Minibinder variants against a bacterial peptidase A2 domain-containing protein

Target sequence: MAIDLRVVHGLPIVCIDVIFSGRQLHLENVLLDTGSAGTILDADKVAEIGVRPEGTDRTAIIHGVGGTEIVFTKWFDAVVLGDWTVSECKIEIGAMDYGIEIDGILGFDFIRTAGLIIDSNKMQVYATH

Starting binder: SLPGIKVEYDPNDPEDQEILKAAYIKDAERRSAKVLRKYREAGREDYEEVKRQIAELMKELLDPNASFEQYVKNWIELFNFIVDARQALRQ

Here is the predicted structure of the unmutated complex.
Amino acid sequence: MAIDLRVVHGLPIVCIDVIFSGRQLHLENVLLDTGSAGTILDADKVAEIGVRPEGTDRTAIIHGVGGTEIVFTKWFDAVVLGDWTVSECKIEIGAMDYGIEIDGILGFDFIRTAGLIIDSNKMQVYATH
Amino acid sequence: SLPGIKVEYDPNDPEDQEILKAAYIKDAERRSAKVLRKYREAGREDYEEVKRQIAELMKELLDPNASFEQYVKNWIELFNFIVDARQALRQ
Repeated sequence: MAIDLRVVHGLPIVCIDVIFSGRQLHLENVLLDTGSAGTILDADKVAEIGVRPEGTDRTAIIHGVGGTEIVFTKWFDAVVLGDWTVSECKIEIGAMDYGIEIDGILGFDFIRTAGLIIDSNKMQVYATH
Repeated sequence: SLPGIKVEYDPNDPEDQEILKAAYIKDAERRSAKVLRKYREAGREDYEEVKRQIAELMKELLDPNASFEQYVKNWIELFNFIVDARQALRQ
């Protein structure tokens, strides 16, 4: 039930799969970040499975260390992390211009909802459910 | 590397609309410059045409007389053009 954390540029990275409108995309470089209030995926990557902004989408501005970024919200069928699946996820989509190549950020909202345990000693992540 | 605090703005509030418009424009300028740089570096034959089309879409986005709804539509159109252009680079 545990998956490995990788360290890339000193940061904890996991692989996930996302499903949108029945289409699956594998994301290899997703930052696991308890310091982020939100979960954000790279717009260029998720466009591969048809994720595009629409006029009815909610938008917001992320105010971070690197400045501001507009994001739009989409409902994903699922996010898959190892053997664990979160269904019907509301996820923010943005440009992901943070100076490193990442495909997304799983923030504290996701970590809490999923009940994730991050074991930095063993470099593993697992869900208690 | 923290995406920080998410702030939601009311798209029906005129003051919030001005904040959102500025953010759309900033995003469009940043994404446009990035994709055009990648086209130039790749030596793409269609660089000048892509640059011209982005300039036209950007002109529409910057229209000071457009309603907020039209700003959102123009941003979506430019966003989608840039995504398509970037995917064409991968082929």

All structures and effects on binding described here are computed predictions, not measurements.

1. The starting binder, the first parent, receives R31K and N80Q. R31 (helix 1) grazes target A43, D44 and A95, and N80 (helix 3) hydrogen-bonds to target R52. Carrying both mutations, the binder is predicted to bind worse than the parent. K31 forms a salt bridge with target E69, and Q80 bonds to the target P53 backbone. Losses elsewhere, including the hydrogen bond from binder K26 to target T68, may outweigh these gains.

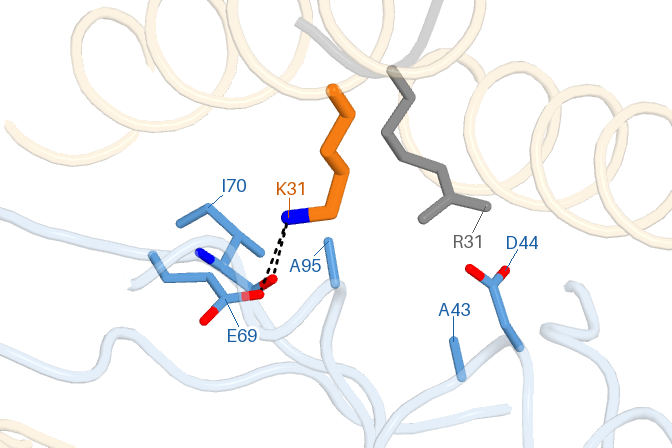
R31K, with the old side chain gray, the new one orange, and target A43, D44, E69, I70 and A95 blue. Each close-up shows one of several predicted models, with close polar atoms joined by dashes; the discussion ignores those that don't recur across predictions.

2. This design combines P3L, K6I, R31Y and V83N. P3 (N-terminal loop) touches target S36 and I105, K6 (strand 1) pairs with target E92, R31 brushes target A95, and V83 (helix 3) meets target A47 and R52. According to the structural model, the set greatly decreases binding. L3 adds target I40 and I62, Y31 rests on target A95, and N83 keeps only target A47. I6 contacts only target G38, so the lost salt bridge is a plausible cost.

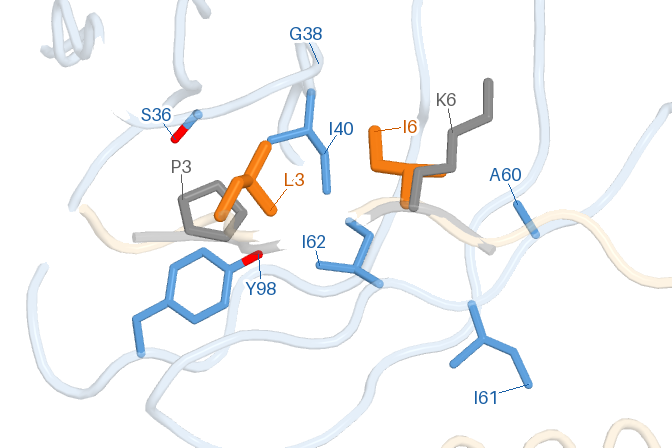
P3L and K6I near target S36, G38, I40 and I62.

3. The mutations are K6L and F79S. K6 lies along target A60, I62 and E92, and F79 (helix 3) sits against target A43, P53 and F72. When they are introduced into the parent, predicted binding declines. L6 keeps its neighbors but has no charge for the salt bridge, and S79 scarcely reaches target P53. Removing the ring probably leaves a hydrophobic patch uncovered, though either mutation could be responsible.

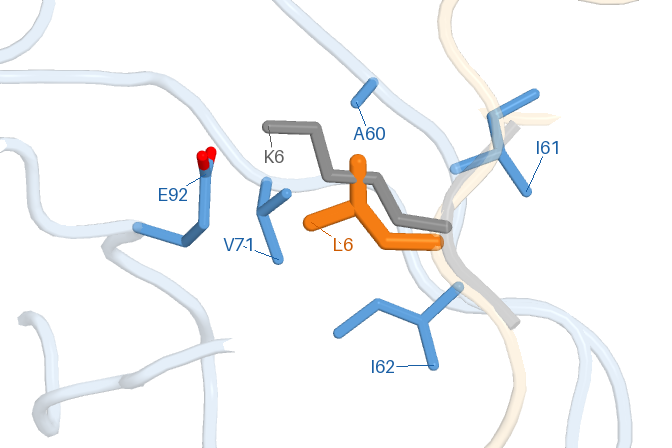
K6L beside target A60, I62 and E92.

4. Helix 3 takes F79Y and R90N. F79 covers target A43, P53 and F72, while R90 sits near the like charge of target K45. In silico, the pair should raise affinity, and this design becomes the parent. Y79 keeps a ring against target P53 and F72, N90 makes no lasting contact, and binder K34 gains a salt bridge with target D44. Relief of charge repulsion may contribute, but the two mutations are not separated.

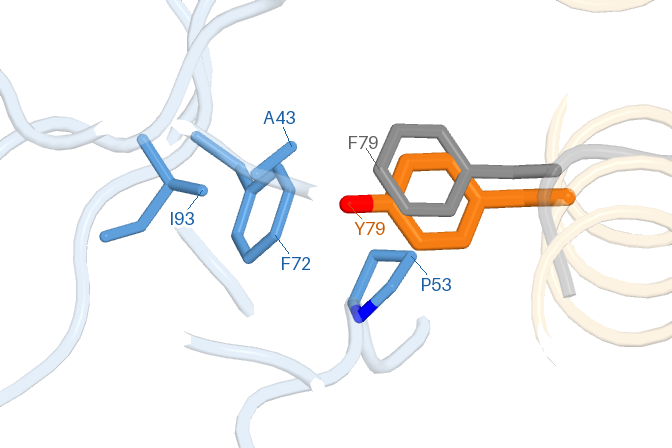
F79Y with target A43, P53, F72 and I93.

5. K6R accompanies A23L. K6 pairs with target E92 beside A60 and I62, and A23 (helix 1) nestles against target I61 and I70. From what the model says, these mutations likely diminish binding. R6 retains the salt bridge but leaves target A60, L23 leaves target I70, and binder Y9 loses its hydrogen bond to target H63. The larger side chains may fit less well despite their similar chemistry.

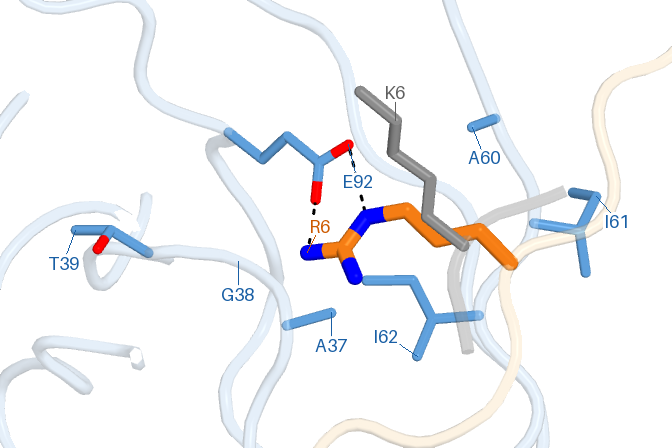
K6R near target A60, I62 and E92.

6. This design carries I5L, E8K, I19V and N80H. I5 (strand 1) bonds backbone to backbone with target H63, E8 (loop) pairs with target R58, I19 (helix 1) grazes target I61, and N80 bonds to target R52. In this variant, modelled recognition of the target is essentially intact, and the parent stays. L5 and V19 preserve the old contacts, and H80 bonds to the target P53 backbone. K8 faces a like charge, suggesting that its former salt bridge is dispensable or its loss is offset.

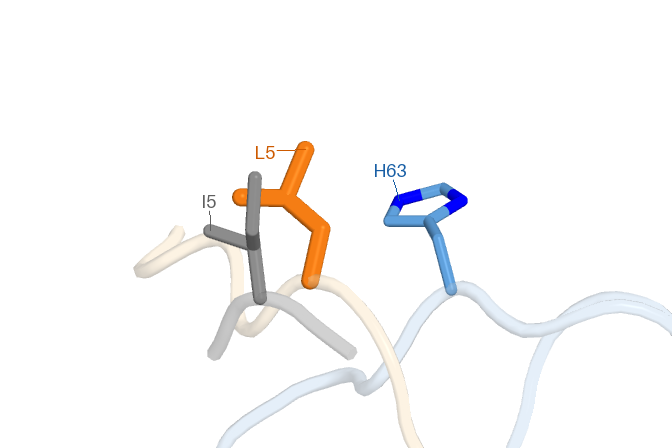
I5L alongside target H63.

7. The mutations are S1W, I76T and Y79R. N-terminal S1 touches target Y98, I76 (helix 3) lies against target P53 and E54, and Y79 covers target P53 and F72. Carrying these changes, the binder is expected to bind far worse than the parent. W1 adds target V65 and G66, but T76 loses target P53 and R79 loses target F72. Polar side chains probably suit this nonpolar patch poorly.

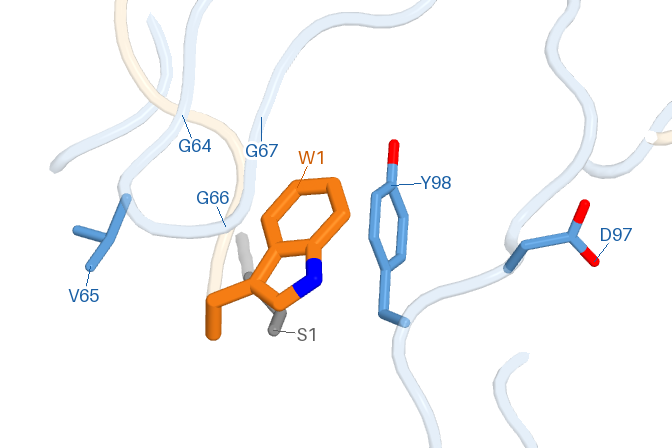
S1W near target V65, G66 and Y98.

8. L2F, K34R and Q87L enter together. L2 (loop) touches target L31, K34 (helix 1) pairs with target D44, and Q87 (helix 3) bonds to the target A47 backbone. According to the structural model, binding is largely unaffected, and the parent is kept. F2 spreads onto target Y98 and I105, R34 engages target D42 and the A95 backbone, and L87 makes only glancing contact. The gains may balance the lost hydrogen bond.

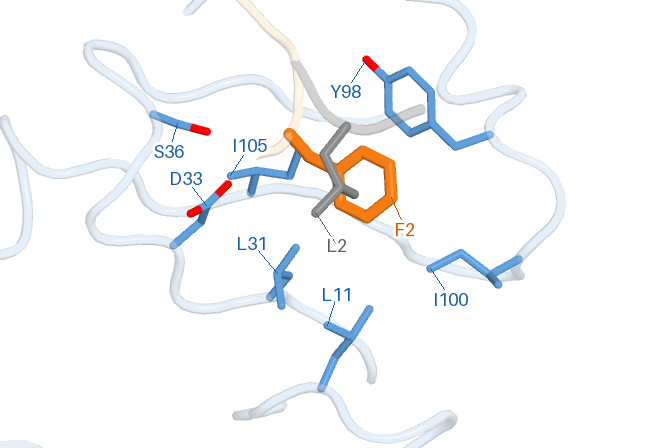
L2F among target L31, D33, S36, Y98 and I105.

9. This design combines P3L, D27E, R30E and I76T. P3 touches target I105, and I76 touches target P53 and E54. In helix 1, D27 rests on target I70, and R30 contacts target T68 and D97. When the set is introduced into the parent, predicted binding declines sharply. L3 and T76 only skim the target, E30 disengages, and E27 approaches the like charge of target E69. Repulsion and looser packing could both contribute.

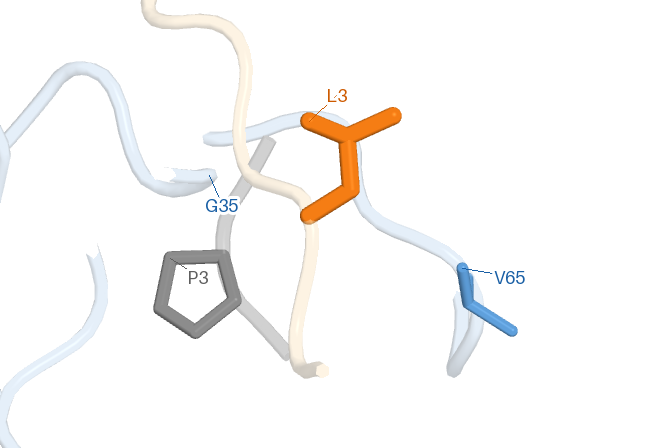
P3L near target G35 and V65, with the old binder laid onto the new pose.

10. The mutations are D27I, I76V and D84P. D27 meets target I70, I76 meets target P53 and E54, and D84 (helix 3) forms a salt bridge with target R52. In silico, they should lower affinity substantially. I27 touches target E69 and I70, V76 keeps only target P53, and P84 has no stable partner. Proline removes the salt bridge and, lacking a backbone NH, may also distort the helix.

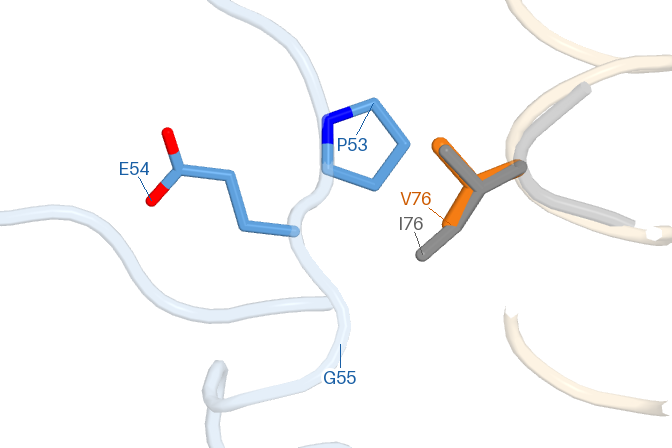
I76V beside target P53, E54 and G55.

11. The parent receives S1F, P3Y, K6E and I76R. S1 and P3 touch target Y98 and I105 respectively, K6 pairs with target E92, and I76 lies on target P53 and E54. From what the model says, the combination likely diminishes binding. F1 and Y3 make broad contact around target S36 and I105, and R76 extends to target G55. E6 pairs with target R58 but sits near target E92, and binder R86 loses its salt bridge to target D44. These electrostatic costs may outweigh the added contact.

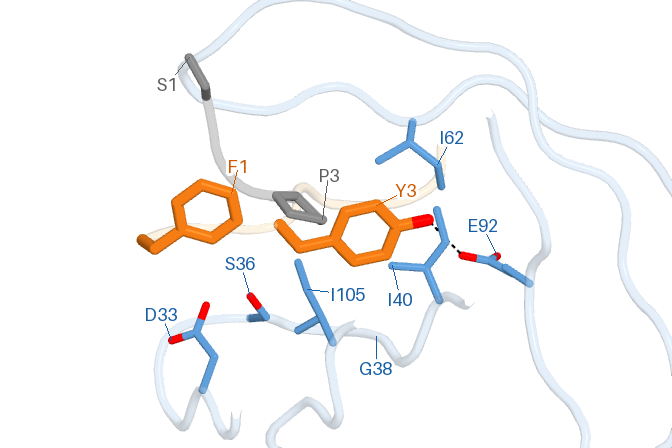
P3Y and S1F near target S36, I40, I62, E92 and I105.

12. K6L is paired with D27R. K6 forms the salt bridge with target E92, and D27 rests on target I70. In this variant, predicted recognition of the target is poorer. R27 bonds to the target I70 backbone and helix 1 gains salt bridges, while L6 loses its own and leaves target I62. Design 3 shares K6L and also falls behind, which suggests that the lysine matters.

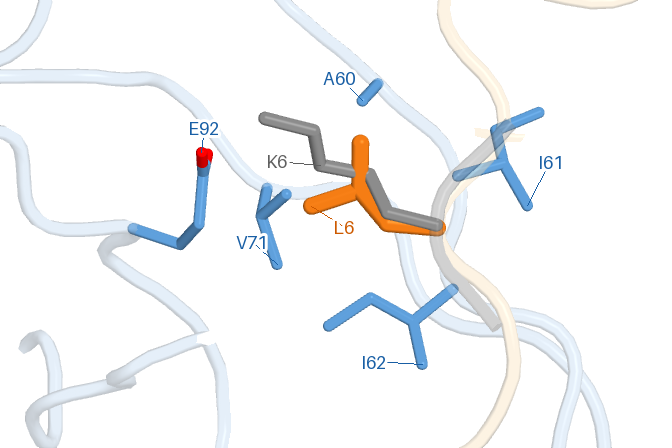
K6L with target A60, I62 and E92.

13. This design carries P3I, R30V and V83S. P3 touches target I105, R30 contacts target D97 and the T68 backbone, and V83 meets target A47 and R52. With these mutations, the binder is predicted to bind better than the parent, and replaces it. I3 adds target S36, I40 and I62, V30 keeps target D97, and S83 keeps target R52. Binder R31 and K34 gain salt bridges to target D44 and D42. Fuller hydrophobic packing may help, but L3 makes the same contacts in design 2, so those alone do not explain the result.

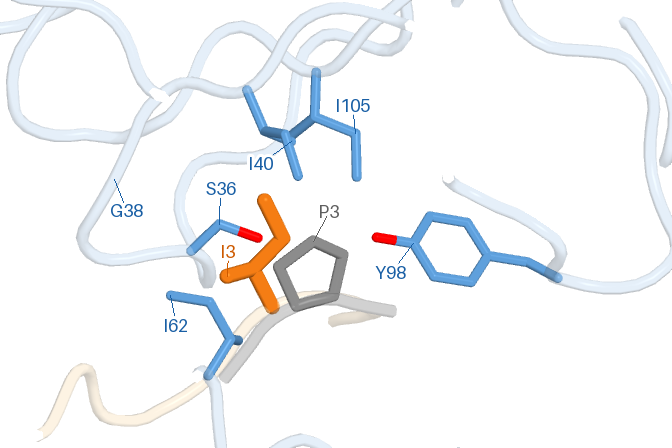
P3I among target S36, I40, I62 and I105.

14. The mutations are S1F, I5Y, R31M and Y79F. S1 bonds to target G35 and S36, I5 to the target H63 backbone, R31 pairs with target D44, and Y79 covers target A43, P53 and F72. According to the structural model, the set strongly decreases binding. Y5 and F79 retain the old contacts, but M31 loses the salt bridge and F1 moves to target Y98. Binder L2 and I3 lose backbone hydrogen bonds, so a displaced N-terminus may add to the cost.

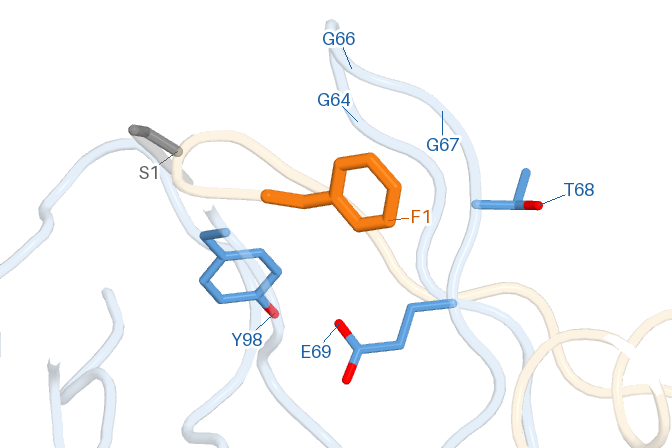
S1F near target G66, G67 and Y98, with the old binder laid onto the new pose.

15. K34R joins Y71F, Q87I and N90L. K34 pairs with target D42, Y71 (helix 3) has no persistent target contact, and Q87 and N90 hydrogen-bond to target A47 and E48 respectively. When these are introduced, predicted binding improves, and the design becomes the parent. R34 bridges target D42 and D44 and bonds to the target A95 backbone. I87 and L90 lie against target E48, while F71 stays unengaged. Arginine's broad charged group plausibly suits the acidic pair, though design 8 contains K34R without a net gain.

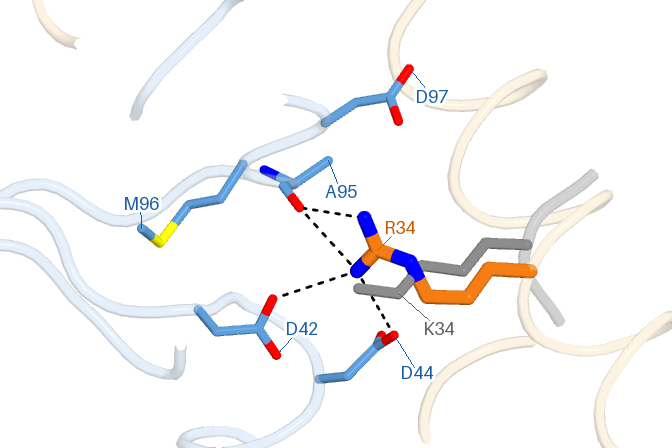
K34R with target D42, D44 and A95.

16. This design combines Y9F, V30R, R34T and I87V. Y9 (loop) bonds to target H63, V30 touches target D97, R34 bridges target D42 and D44, and I87 meets target E48. In silico, these mutations should greatly lower affinity. F9 lacks the bonding hydroxyl, and the shorter T34 and V87 hardly reach the target. R30 gains salt bridges with target E69 and D97, apparently too little to compensate.

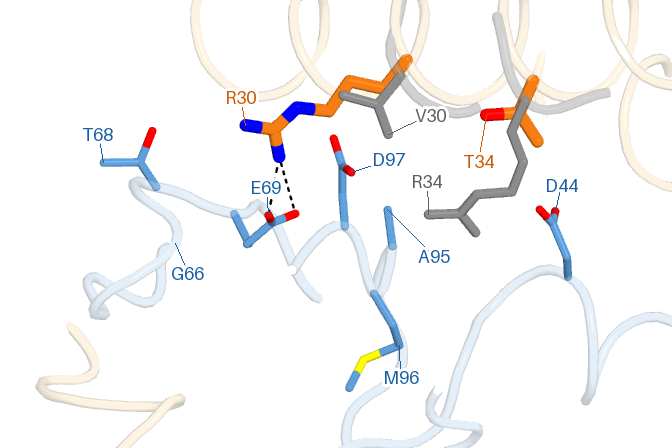
R34T and V30R near target D44, E69, A95 and D97.

17. The parent receives S1F and V30R. S1 bonds to the target G35 backbone, and V30 rests against target D97. From what the model says, the pair likely diminishes binding. F1 touches target G35 without the hydrogen bond, R30 only brushes target T68, E69 and D97, and binder Y9 loses its bond to target H63. The extra bulk may disrupt more than it adds, although binder I3 gains backbone bonds.

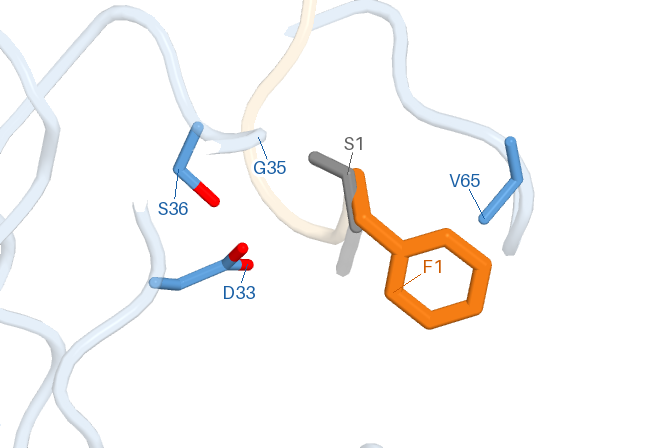
S1F beside target D33, G35, S36 and V65.

18. The mutations are I19L, Y79N and N80Y. I19 grazes target I61, Y79 covers target A43, P53 and F72, and N80 bonds to target R52. In this variant, computed recognition of the target is poorer. L19 remains peripheral, Y80 lies on target R52 and bonds to target E54, and N79 keeps only target P53. A ring at binder position 80 seems not to replace the one lost at 79.

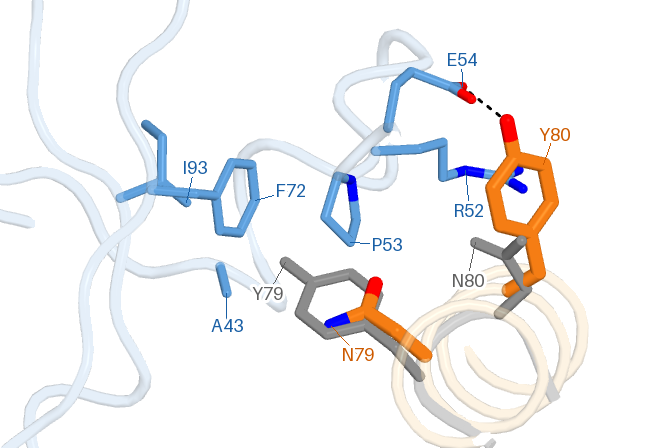
Y79N and N80Y with target A43, R52, P53, E54 and F72.

19. This design carries S1G, E8L, D27G and Y79P. S1 bonds to target G35, E8 pairs with target R58, D27 touches target I70, and Y79 covers target A43, P53 and F72. With these changes, the binder is predicted to bind far worse than the parent. Both glycines make only faint contact, and L8 trades its salt bridge for contact with target A60. P79 retains only target P53, and binder W75 loses target P53 and F72, suggesting that proline disturbs helix 3.

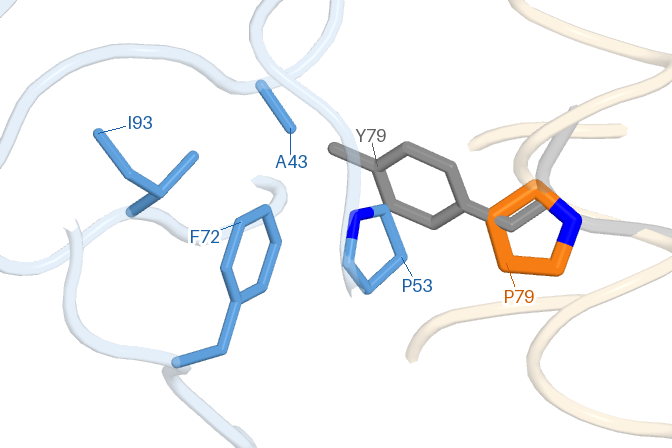
Y79P near target A43, P53, F72 and I93.

Design 15 ranks best overall and is predicted to bind far better than the start, with a confidently modelled interface. It differs from the start by P3I, R30V, K34R, Y71F, F79Y, V83S, Q87I and R90L.

Final binder: SLIGIKVEYDPNDPEDQEILKAAYIKDAEVRSARVLRKYREAGREDYEEVKRQIAELMKELLDPNASFEQFVKNWIELYNFISDARIALLQ

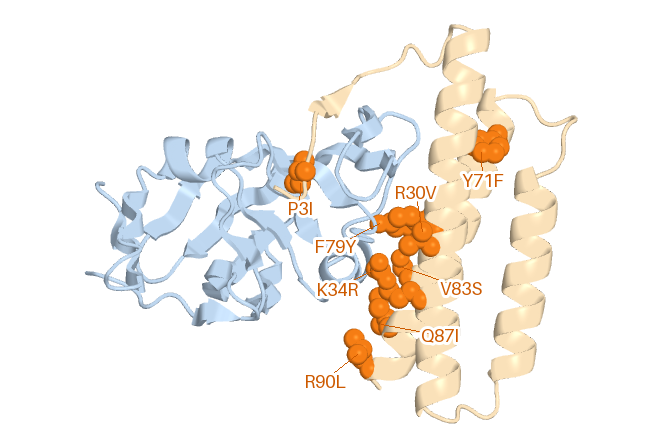
The final complex, with the target pale blue, the binder pale orange, and side chains that differ from the start as orange spheres.

Every design changes several residues, so the preference at any one position is an inference. Near the binder's N-terminus, the predictions favor a small hydrogen-bonding serine at 1 and isoleucine at 3, against target S36 and I40. The backbones of binder residues 5 and 7 pair with target H63 and I61, while lysine at 6 both rests on target A60 and pairs with target E92. In helix 1, the favored residues are a small alanine at 23 and aspartate at 27 against target I70, valine at 30, and arginines at 31 and 34 facing the acidic patch of target D42 and D44.

In helix 3, the predictions favor covering target P53 and F72 with a hydrophobic cluster of W75, I76 and an aromatic ring at 79, tyrosine in the best design. Binder N80 and D84 provide polar partners for target R52, and aliphatic side chains at 87 and 90 lie against target E48.

The predictions disfavor designs with an aromatic residue at binder position 1, a nonaromatic one at 79, proline within helix 3, or a replacement for K6, D27, R31 or I76. Like charges beside target E69 or E92 also accompany poorer designs. Extra contacts elsewhere often fail to make up for disturbing these positions.